Nineteen Trials on a Helical Binder for a DUF2188 Domain

The surface covered by the binder is a mixed one. Residues P65, A66, I69, R70, W73 and R76 of the target lie on helices and offer a greasy stripe edged with positive charge. Beside them, strand residues E12, L17, H19, G24, Q26, V27 and R28 add a flatter patch, and V21, T64 and R79 sit in loops. The target is a DUF2188 domain-containing protein from Microbacterium. Every structure and every outcome described here was computed, not measured, so whether any of these designs truly binds is unknown.

Target sequence: MRHPYEVTAFVERGWWLVHAVDVGAQVRVSTLAEVESAARELYARRLGMKLADVAVTIQVYRSTPAAVIRARWIGRVRR

The binder is a 68-residue minibinder of three helices, with helices 2 and 3 facing the target. In the starting model, binder residues F34, F37, F51, F54 and W55 covered the greasy stripe, while D31, D35 and E38 formed salt bridges with target R70.

Starting binder sequence: SEAAREMEAAAQRALDRIRRAPPRDFARIVDEFFDAFERPYEAGGGSLEVFAIFWRYYQRIRRYIDRQ

Folding the sequences together gives this model.
Amino acid sequence: MRHPYEVTAFVERGWWLVHAVDVGAQVRVSTLAEVESAARELYARRLGMKLADVAVTIQVYRSTPAAVIRARWIGRVRR
Amino acid sequence: SEAAREMEAAAQRALDRIRRAPPRDFARIVDEFFDAFERPYEAGGGSLEVFAIFWRYYQRIRRYIDRQ
């Protein structure tokens, strides 16, 4: 199994923030349906890979970026 | 942009604070860093430039905390 690259997608008003976690890159798309293809293209471009070779794992959130990232991280810090 | 400069200044302050703070203060400093991100990000309508700066400093702060 190829190593999947991490993607998080956050809903915004009228669009989606697609965050390619492993390369620290972002792109905006209009619909949820566009998230996977945009993420794979972003990784392919940043890593110099063929699109066909890019596998991603996508976490989709219907909350703001700050709310999601804070929740996943702050619990670890407080311990 | 002005929002990006504001974000970077706030993020650098957060990094400086975490480096000088005892571990018991880390959660508070991190929480305040997230608060400082939300305003310029939302004021810019979800600026990708502001998010990119936030993410870069978030990773630096996280790596620092993980080493403690």

Trial 1 made the change A27→P, near the start of helix 2. Predicted binding was unchanged, and the starting design remained the baseline. A27 had only grazed target residues I74, V77 and R78; P27 rested on V77 and R78. Both side chains are small and nonpolar, which probably explains why the swap mattered so little at this edge.

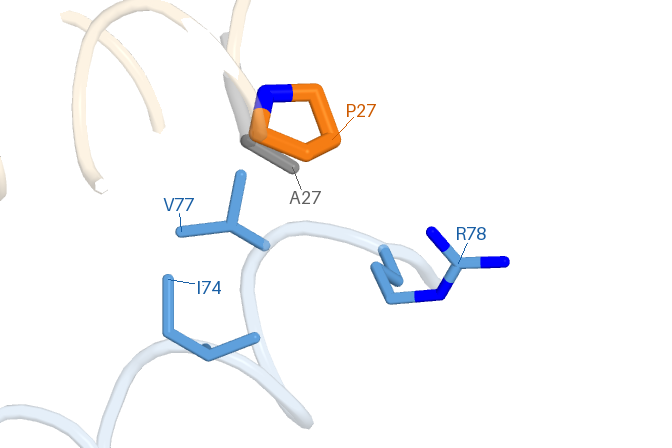
Close-up of A27→P with target residues I74, V77 and R78; the old side chain is gray, the new one orange and the target's residues blue. These views use one predicted model apiece and draw its polar contacts as dashes; a bond that most other predictions lack is treated as absent in the text.

Trial 2 made the change F34→Y, in the middle of helix 2. The variant was predicted to bind worse, and the baseline stayed as it was. F34 had been packed against target I69, R70 and W73. The model gave no reliable placement for Y34, so its contacts cannot be described. The added hydroxyl probably suits this largely greasy pocket less well than a plain ring.

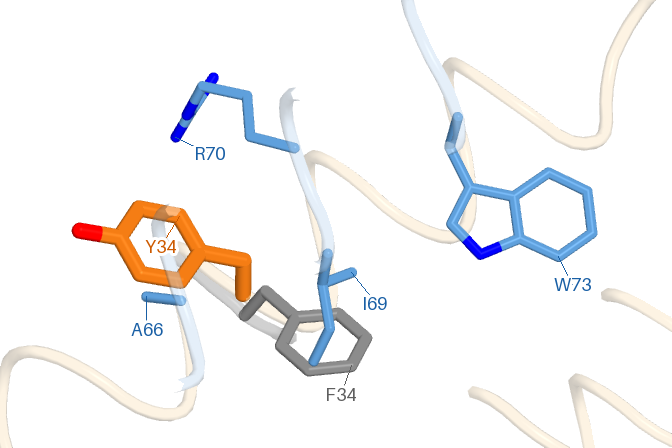
Close-up of F34→Y with target residues A66, I69, R70 and W73.

Trial 3 combined A14→V, on helix 1, with D31→N, on helix 2. The pair was predicted to be beneficial and became the new baseline. Residue 14 had no steady target contact before or after. D31 had paired with target R70 through a salt bridge and a backbone hydrogen bond; N31 kept a hydrogen bond to R70 and also packed against I74. An amide can still bond to arginine without a charge, but the trial does not show which change brought the gain.

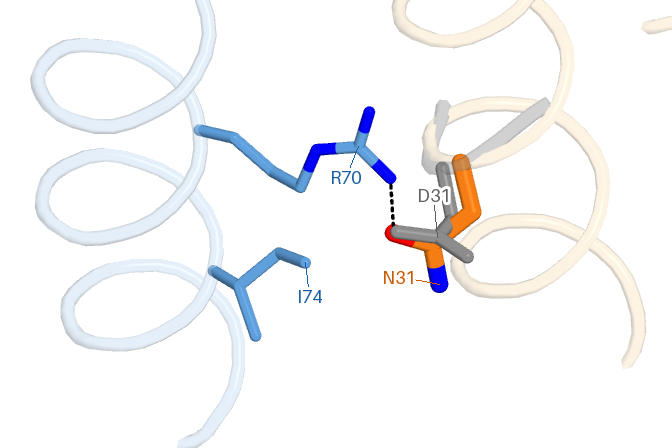
Close-up of D31→N with target residues R70 and I74.

Trial 4 combined D35→Q and F37→A, both on helix 2, with R62→I, on helix 3. The modelled interaction became far weaker, and the set was dropped. In the baseline, D35 formed a salt bridge with target R70, F37 lay on A66 and R62 lay on W73. The variant had no dependable modelled pose. Losing a charge and a large ring together may have cost too much, though the three effects cannot be separated here.

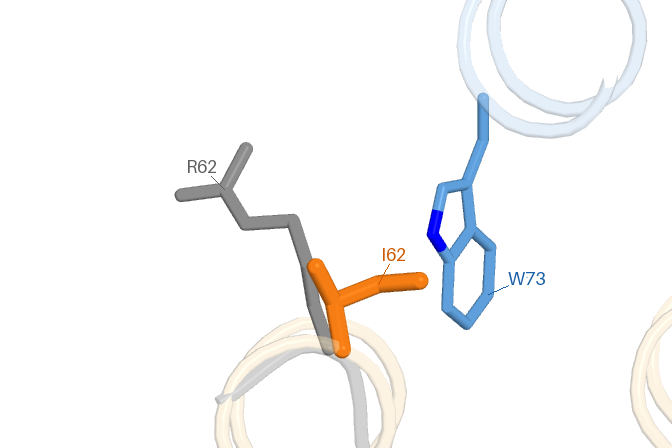
Close-up of R62→I with target residue W73, the variant laid onto the earlier design's pose.

Trial 5 combined L48→Q and F54→L, both on helix 3. Predicted binding was greatly reduced, and the baseline was kept. L48 had been nestled among target W15, L17, Q26 and V27, and F54 against I69. Neither new side chain could be placed with confidence. A polar amide is likely a poor replacement for leucine beside L17 and V27, but the share owed to each change is unknown.

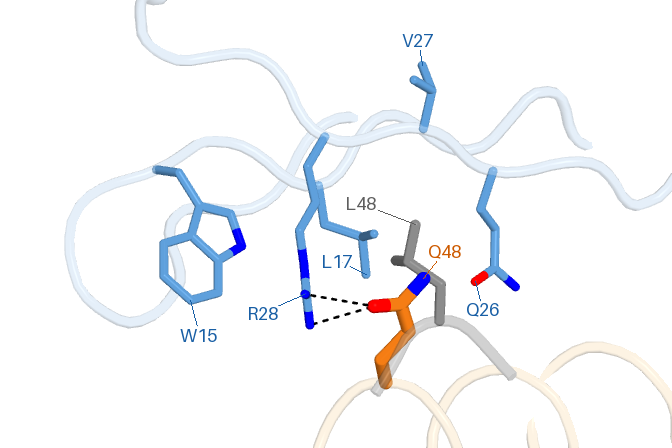
Close-up of L48→Q with target residues W15, L17, Q26, V27 and R28.

Trial 6 made the change D35→N, on helix 2. It was predicted to be neutral and was not carried forward. The salt bridge from D35 to target R70 vanished, and N35 had no steady contact of its own. Elsewhere, N31 lost its hydrogen bond to R70, and W55 and Y58 came away from I69, while F37 gained P65 and F51 gained F10. The remaining acidic neighbor, E38, may have helped to satisfy R70.

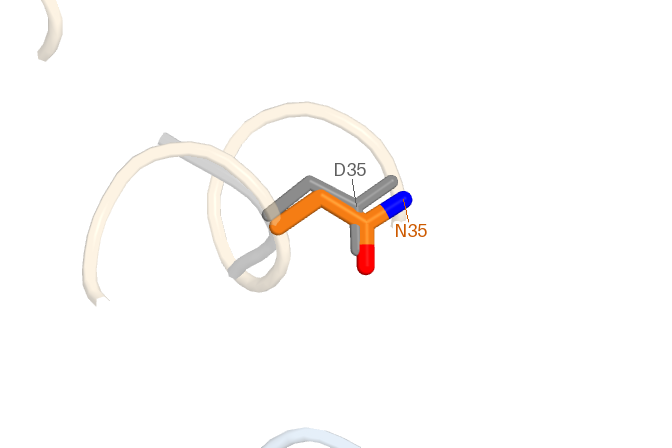
Close-up of D35→N, the old binder laid onto the new pose, with no target residue close enough to be drawn.

Trial 7 made the change F51→V, on helix 3. The variant was predicted to bind far worse, leaving the baseline in place. F51 had touched target L17, H19, Q26, P65 and I69, bridging strand and helix. No trustworthy pose emerged for V51. Valine is greasy too, but it is probably too small to fill the space of a phenyl ring.

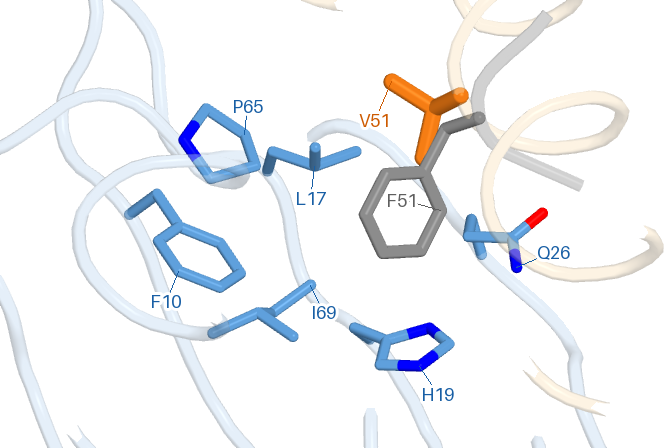
Close-up of F51→V with target residues F10, L17, H19, Q26, P65 and I69.

Trial 8 combined I18→V, on helix 1, with A27→P and P40→L, on helix 2. The modelled interaction became much stronger, and the triple change became the new baseline. P27 now packed against target V77, whereas residues 18 and 40 had no steady contact in either version. F37 gained P65, while Y41 lost L17 and L48 lost W15. These contacts do not explain so large a gain. A27→P alone had been neutral in an earlier background, so the other two changes may matter more, but neither was isolated.

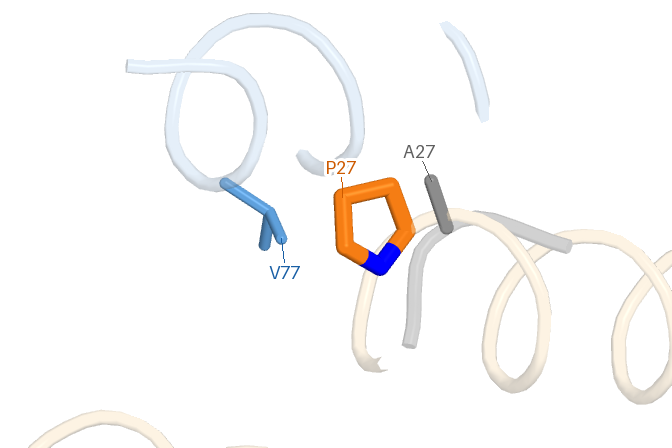
Close-up of A27→P with target residue V77.

Trial 9 made the change E38→I, on helix 2. It was predicted to be strongly deleterious, and the baseline stood. E38 had rested on target A66 and formed a salt bridge with R70. I38 packed against A66, I69 and R70, but the whole pose shifted: V30 left W73 and I74, and N31 lost its hydrogen bond to R70, although E42 picked up a salt bridge with R70. A greasy side chain cannot replace the negative charge beside that arginine, which probably contributed to the loss.

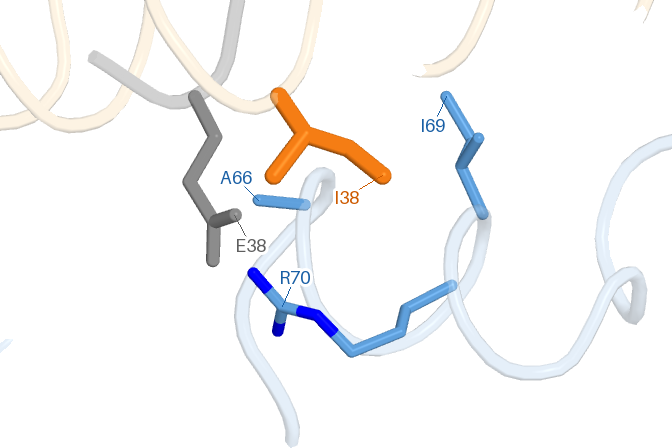
Close-up of E38→I with target residues A66, I69 and R70.

Trial 10 made the change F37→W, on helix 2. Predicted binding fell sharply, and the change was not kept. Both F37 and W37 packed against target P65 and A66, so the loss does not show at the position itself. Around it, Y41 left P65, F51 left I69 and W55 left V21, while Y41 gained a hydrogen bond to R28 and E42 a salt bridge with R13. The bulkier indole may have pushed its neighbors out of place.

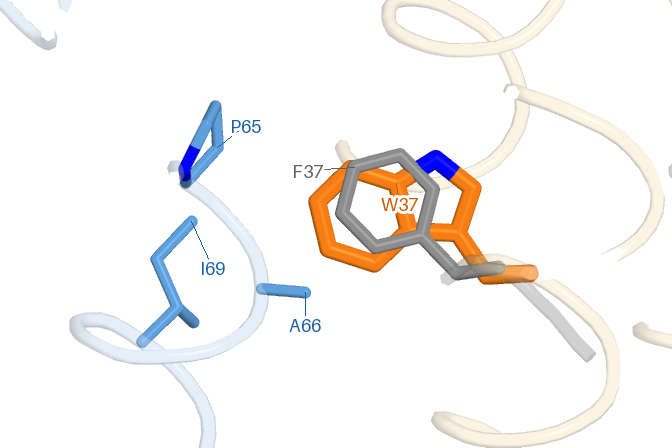
Close-up of F37→W with target residues P65, A66 and I69.

Trial 11 combined F37→E, on helix 2, with A52→W, on helix 3. The pair was predicted to diminish binding severely, so the baseline did not change. F37 had covered target P65 and A66, and A52 had only skimmed Q26. The model could not settle either new side chain. Placing a charge against P65 and A66 is likely unfavorable, but the large tryptophan may share the blame.

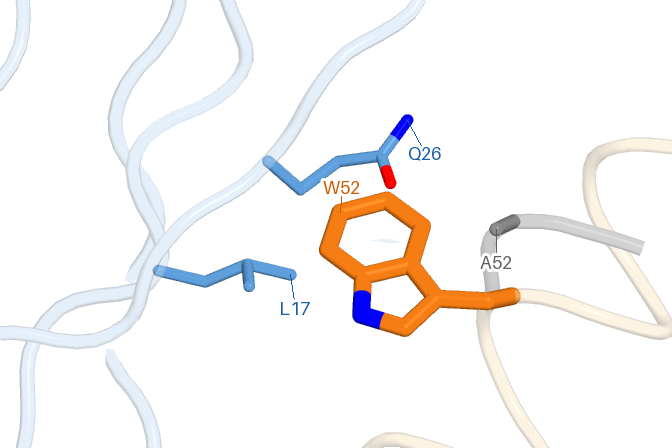
Close-up of A52→W with target residues L17 and Q26.

Trial 12 made the change R62→L, on helix 3. The variant was predicted to bind better and became the new baseline. R62 had lain on target W73 with its positive charge close to that of R76; L62 packed against both residues. N31 gained a backbone hydrogen bond to R70 and Y41 regained L17, while P27 lost V77, V30 lost I74 and Y58 lost W73. Removing the like charge near R76 is a probable reason for the gain.

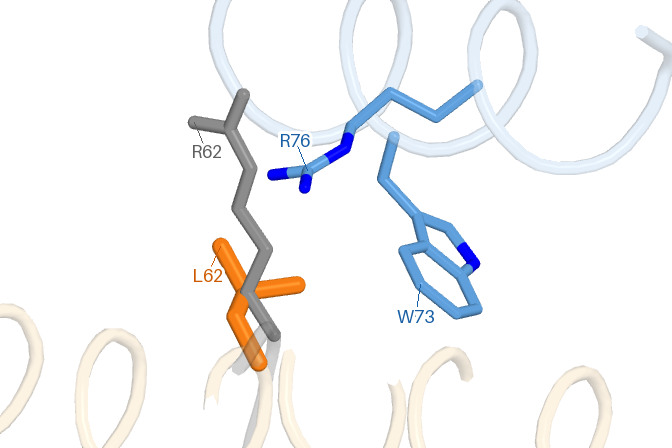
Close-up of R62→L with target residues W73 and R76.

Trial 13 combined L48→M, F51→M and F54→I, all on helix 3. The modelled interaction was far weaker, and the baseline was retained. L48 had packed against target L17, Q26, V27 and R28, F51 against F10, L17, H19, Q26, P65 and I69, and F54 against I69. None of the replacements had a reliable pose. All three are nonpolar, so the loss of two aromatic rings is a likely factor, though the changes were not separated.

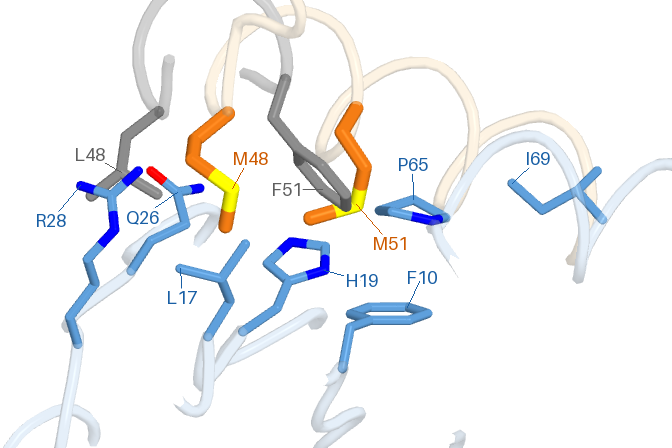
Close-up of F51→M and L48→M with target residues F10, L17, H19, Q26, R28, P65 and I69.

Trial 14 combined P27→G, on helix 2, with L48→Y, on helix 3. Predicted binding was much reduced, and neither change was adopted. P27 had brushed target W73, and L48 had packed against L17, Q26, V27 and R28. Neither replacement could be positioned with confidence. Tyrosine is larger and more polar than leucine and may not fit that patch, but glycine's part remains unknown.

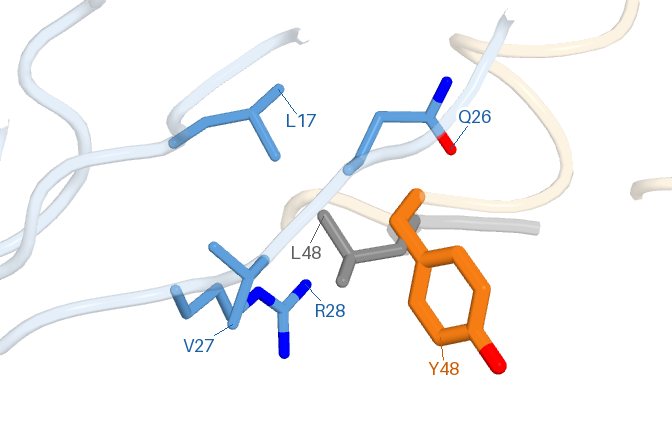
Close-up of L48→Y with target residues L17, Q26, V27 and R28.

Trial 15 combined P27→V and F34→G, on helix 2, with F54→M, on helix 3. The set was predicted to bind far worse, so the baseline held. V27 packed against target V77, and M54 stayed on I69 as F54 had. G34 made a backbone hydrogen bond to R70 but gave up the ring's packing on I69, R70 and W73. L62 and I65 also left W73, and Y41 left L17, despite new contacts from F33 and Y58 to W73 and from Y41 to R28. The missing ring at position 34 probably hurt, though the changes came together.

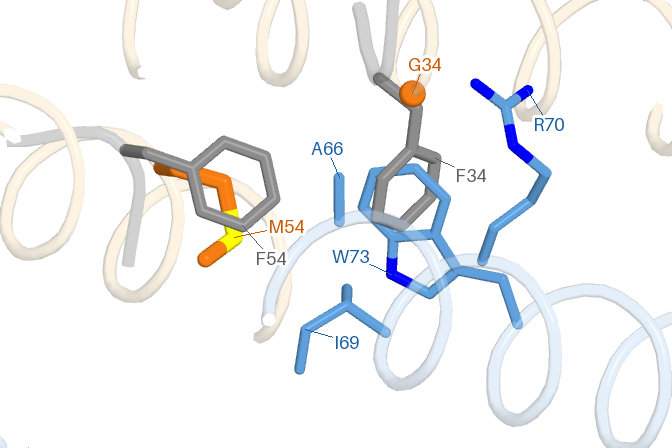
Close-up of F34→G and F54→M with target residues A66, I69, R70 and W73.

Trial 16 combined D35→A, on helix 2, with A52→L, on helix 3. It was predicted to be highly deleterious, and the baseline was unaffected. D35 had held a salt bridge with target R70, and A52 had sat at the fringe of Q26. The variant's pose was too uncertain to read. Since D35→N had been neutral in an earlier background, the added bulk at 52 is a suspect, but not a proven one.

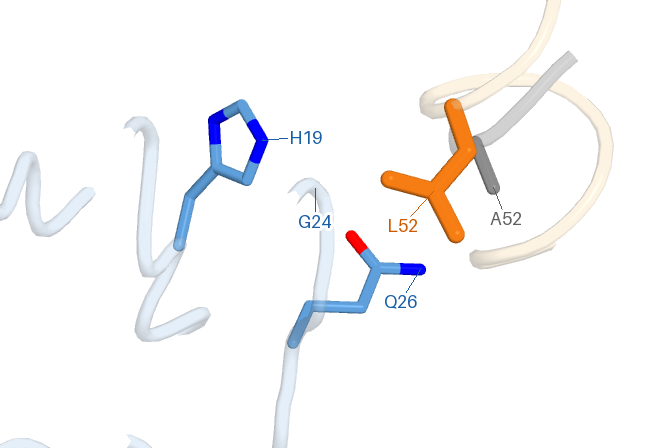
Close-up of A52→L with target residues H19, G24 and Q26.

Trial 17 made the change F33→L, on helix 2. Predicted binding was improved, and the variant became the new baseline. Residue 33 had no steady target contact before or after. Elsewhere, Y41 gained a hydrogen bond to target R28, and W55 one to the backbone of V21; N31 lost its backbone hydrogen bond to R70, and Y41 and L48 both left L17. This mixed exchange does not clearly explain the gain.

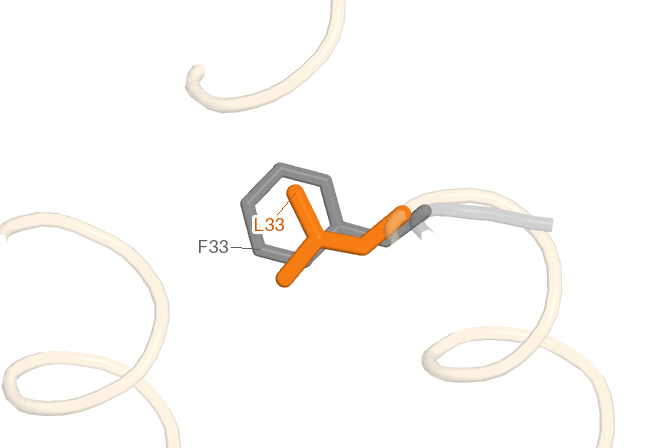
Close-up of F33→L, with no target residue close enough to be drawn.

Trial 18 made the change P27→A, on helix 2. It was predicted to be neutral, and P27 stayed in the baseline. P27 had packed against target R79, while A27 packed against V77. One small nonpolar contact replaced another, which is consistent with the level result.

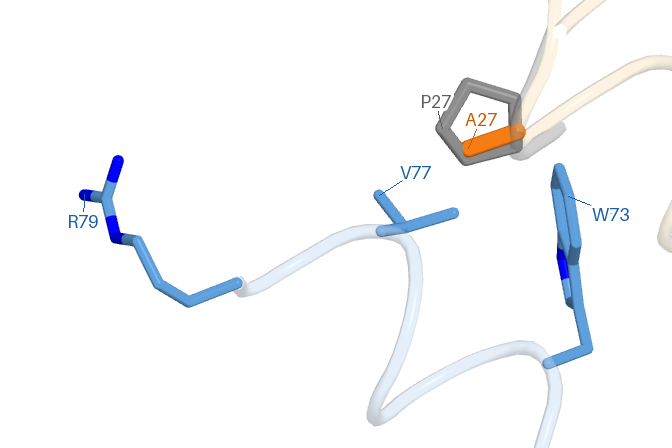
Close-up of P27→A with target residues W73, V77 and R79.

Trial 19 made the change L48→F, on helix 3. The modelled interaction became far weaker, and the baseline was left as it was. L48 had packed against target Q26, V27 and R28; F48 kept all three and added L17, while F51 gained F10 and I69. The contacts therefore do not explain the loss. The larger ring may simply fit this patch poorly.

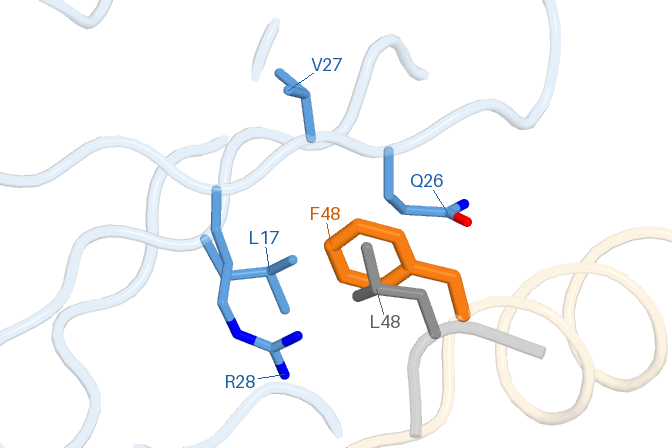
Close-up of L48→F with target residues L17, Q26, V27 and R28.

The best design overall was thus the baseline set by F33→L, with a large predicted improvement over the start. It carries A14→V, I18→V, A27→P, D31→N, F33→L, P40→L and R62→L.

Final binder sequence: SEAAREMEAAAQRVLDRVRRAPPRDFPRIVNELFDAFERLYEAGGGSLEVFAIFWRYYQRILRYIDRQ

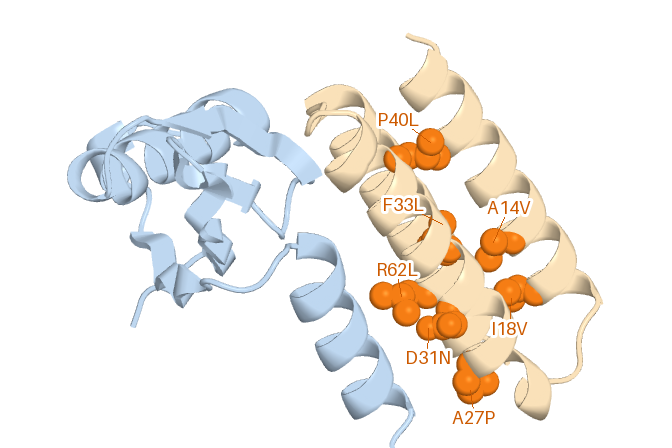
The whole final complex, with the target pale blue, the binder pale orange and the side chains that differ from the start shown as orange spheres.

What this target wants, as far as the predictions show, is a set of well-sized greasy side chains framed by negative charge. On the binder, F34 and F51 carry much of the interface: the predictions favor phenylalanine at both, against I69 and W73 for the first and between L17, H19 and P65 for the second. F37 also favors phenylalanine, since tryptophan alone was costly, and alanine and glutamate appeared only in losing combinations. F54 is best left alone, although its replacements were never tested singly. Position 48 favors leucine: phenylalanine alone did badly, and glutamine, methionine and tyrosine all came in sets that failed.

Near target R70, the predictions favor keeping the acid at E38. D35 is more forgiving, since asparagine was neutral there, and N31 arrived in a favorable pair without being isolated. Near W73 and R76, leucine at 62 is preferred to a positive charge; isoleucine there was seen only in a losing set. Position 27 accepts alanine or proline about equally. Leucine at 33 helped without touching the target, a reminder that residues away from the interface can matter too.

The predictions advise against polar or undersized replacements in the greasy core, and against assuming that a larger side chain or an extra contact means tighter binding. Bulk at position 52 also deserves caution, though both tests of it came with other changes.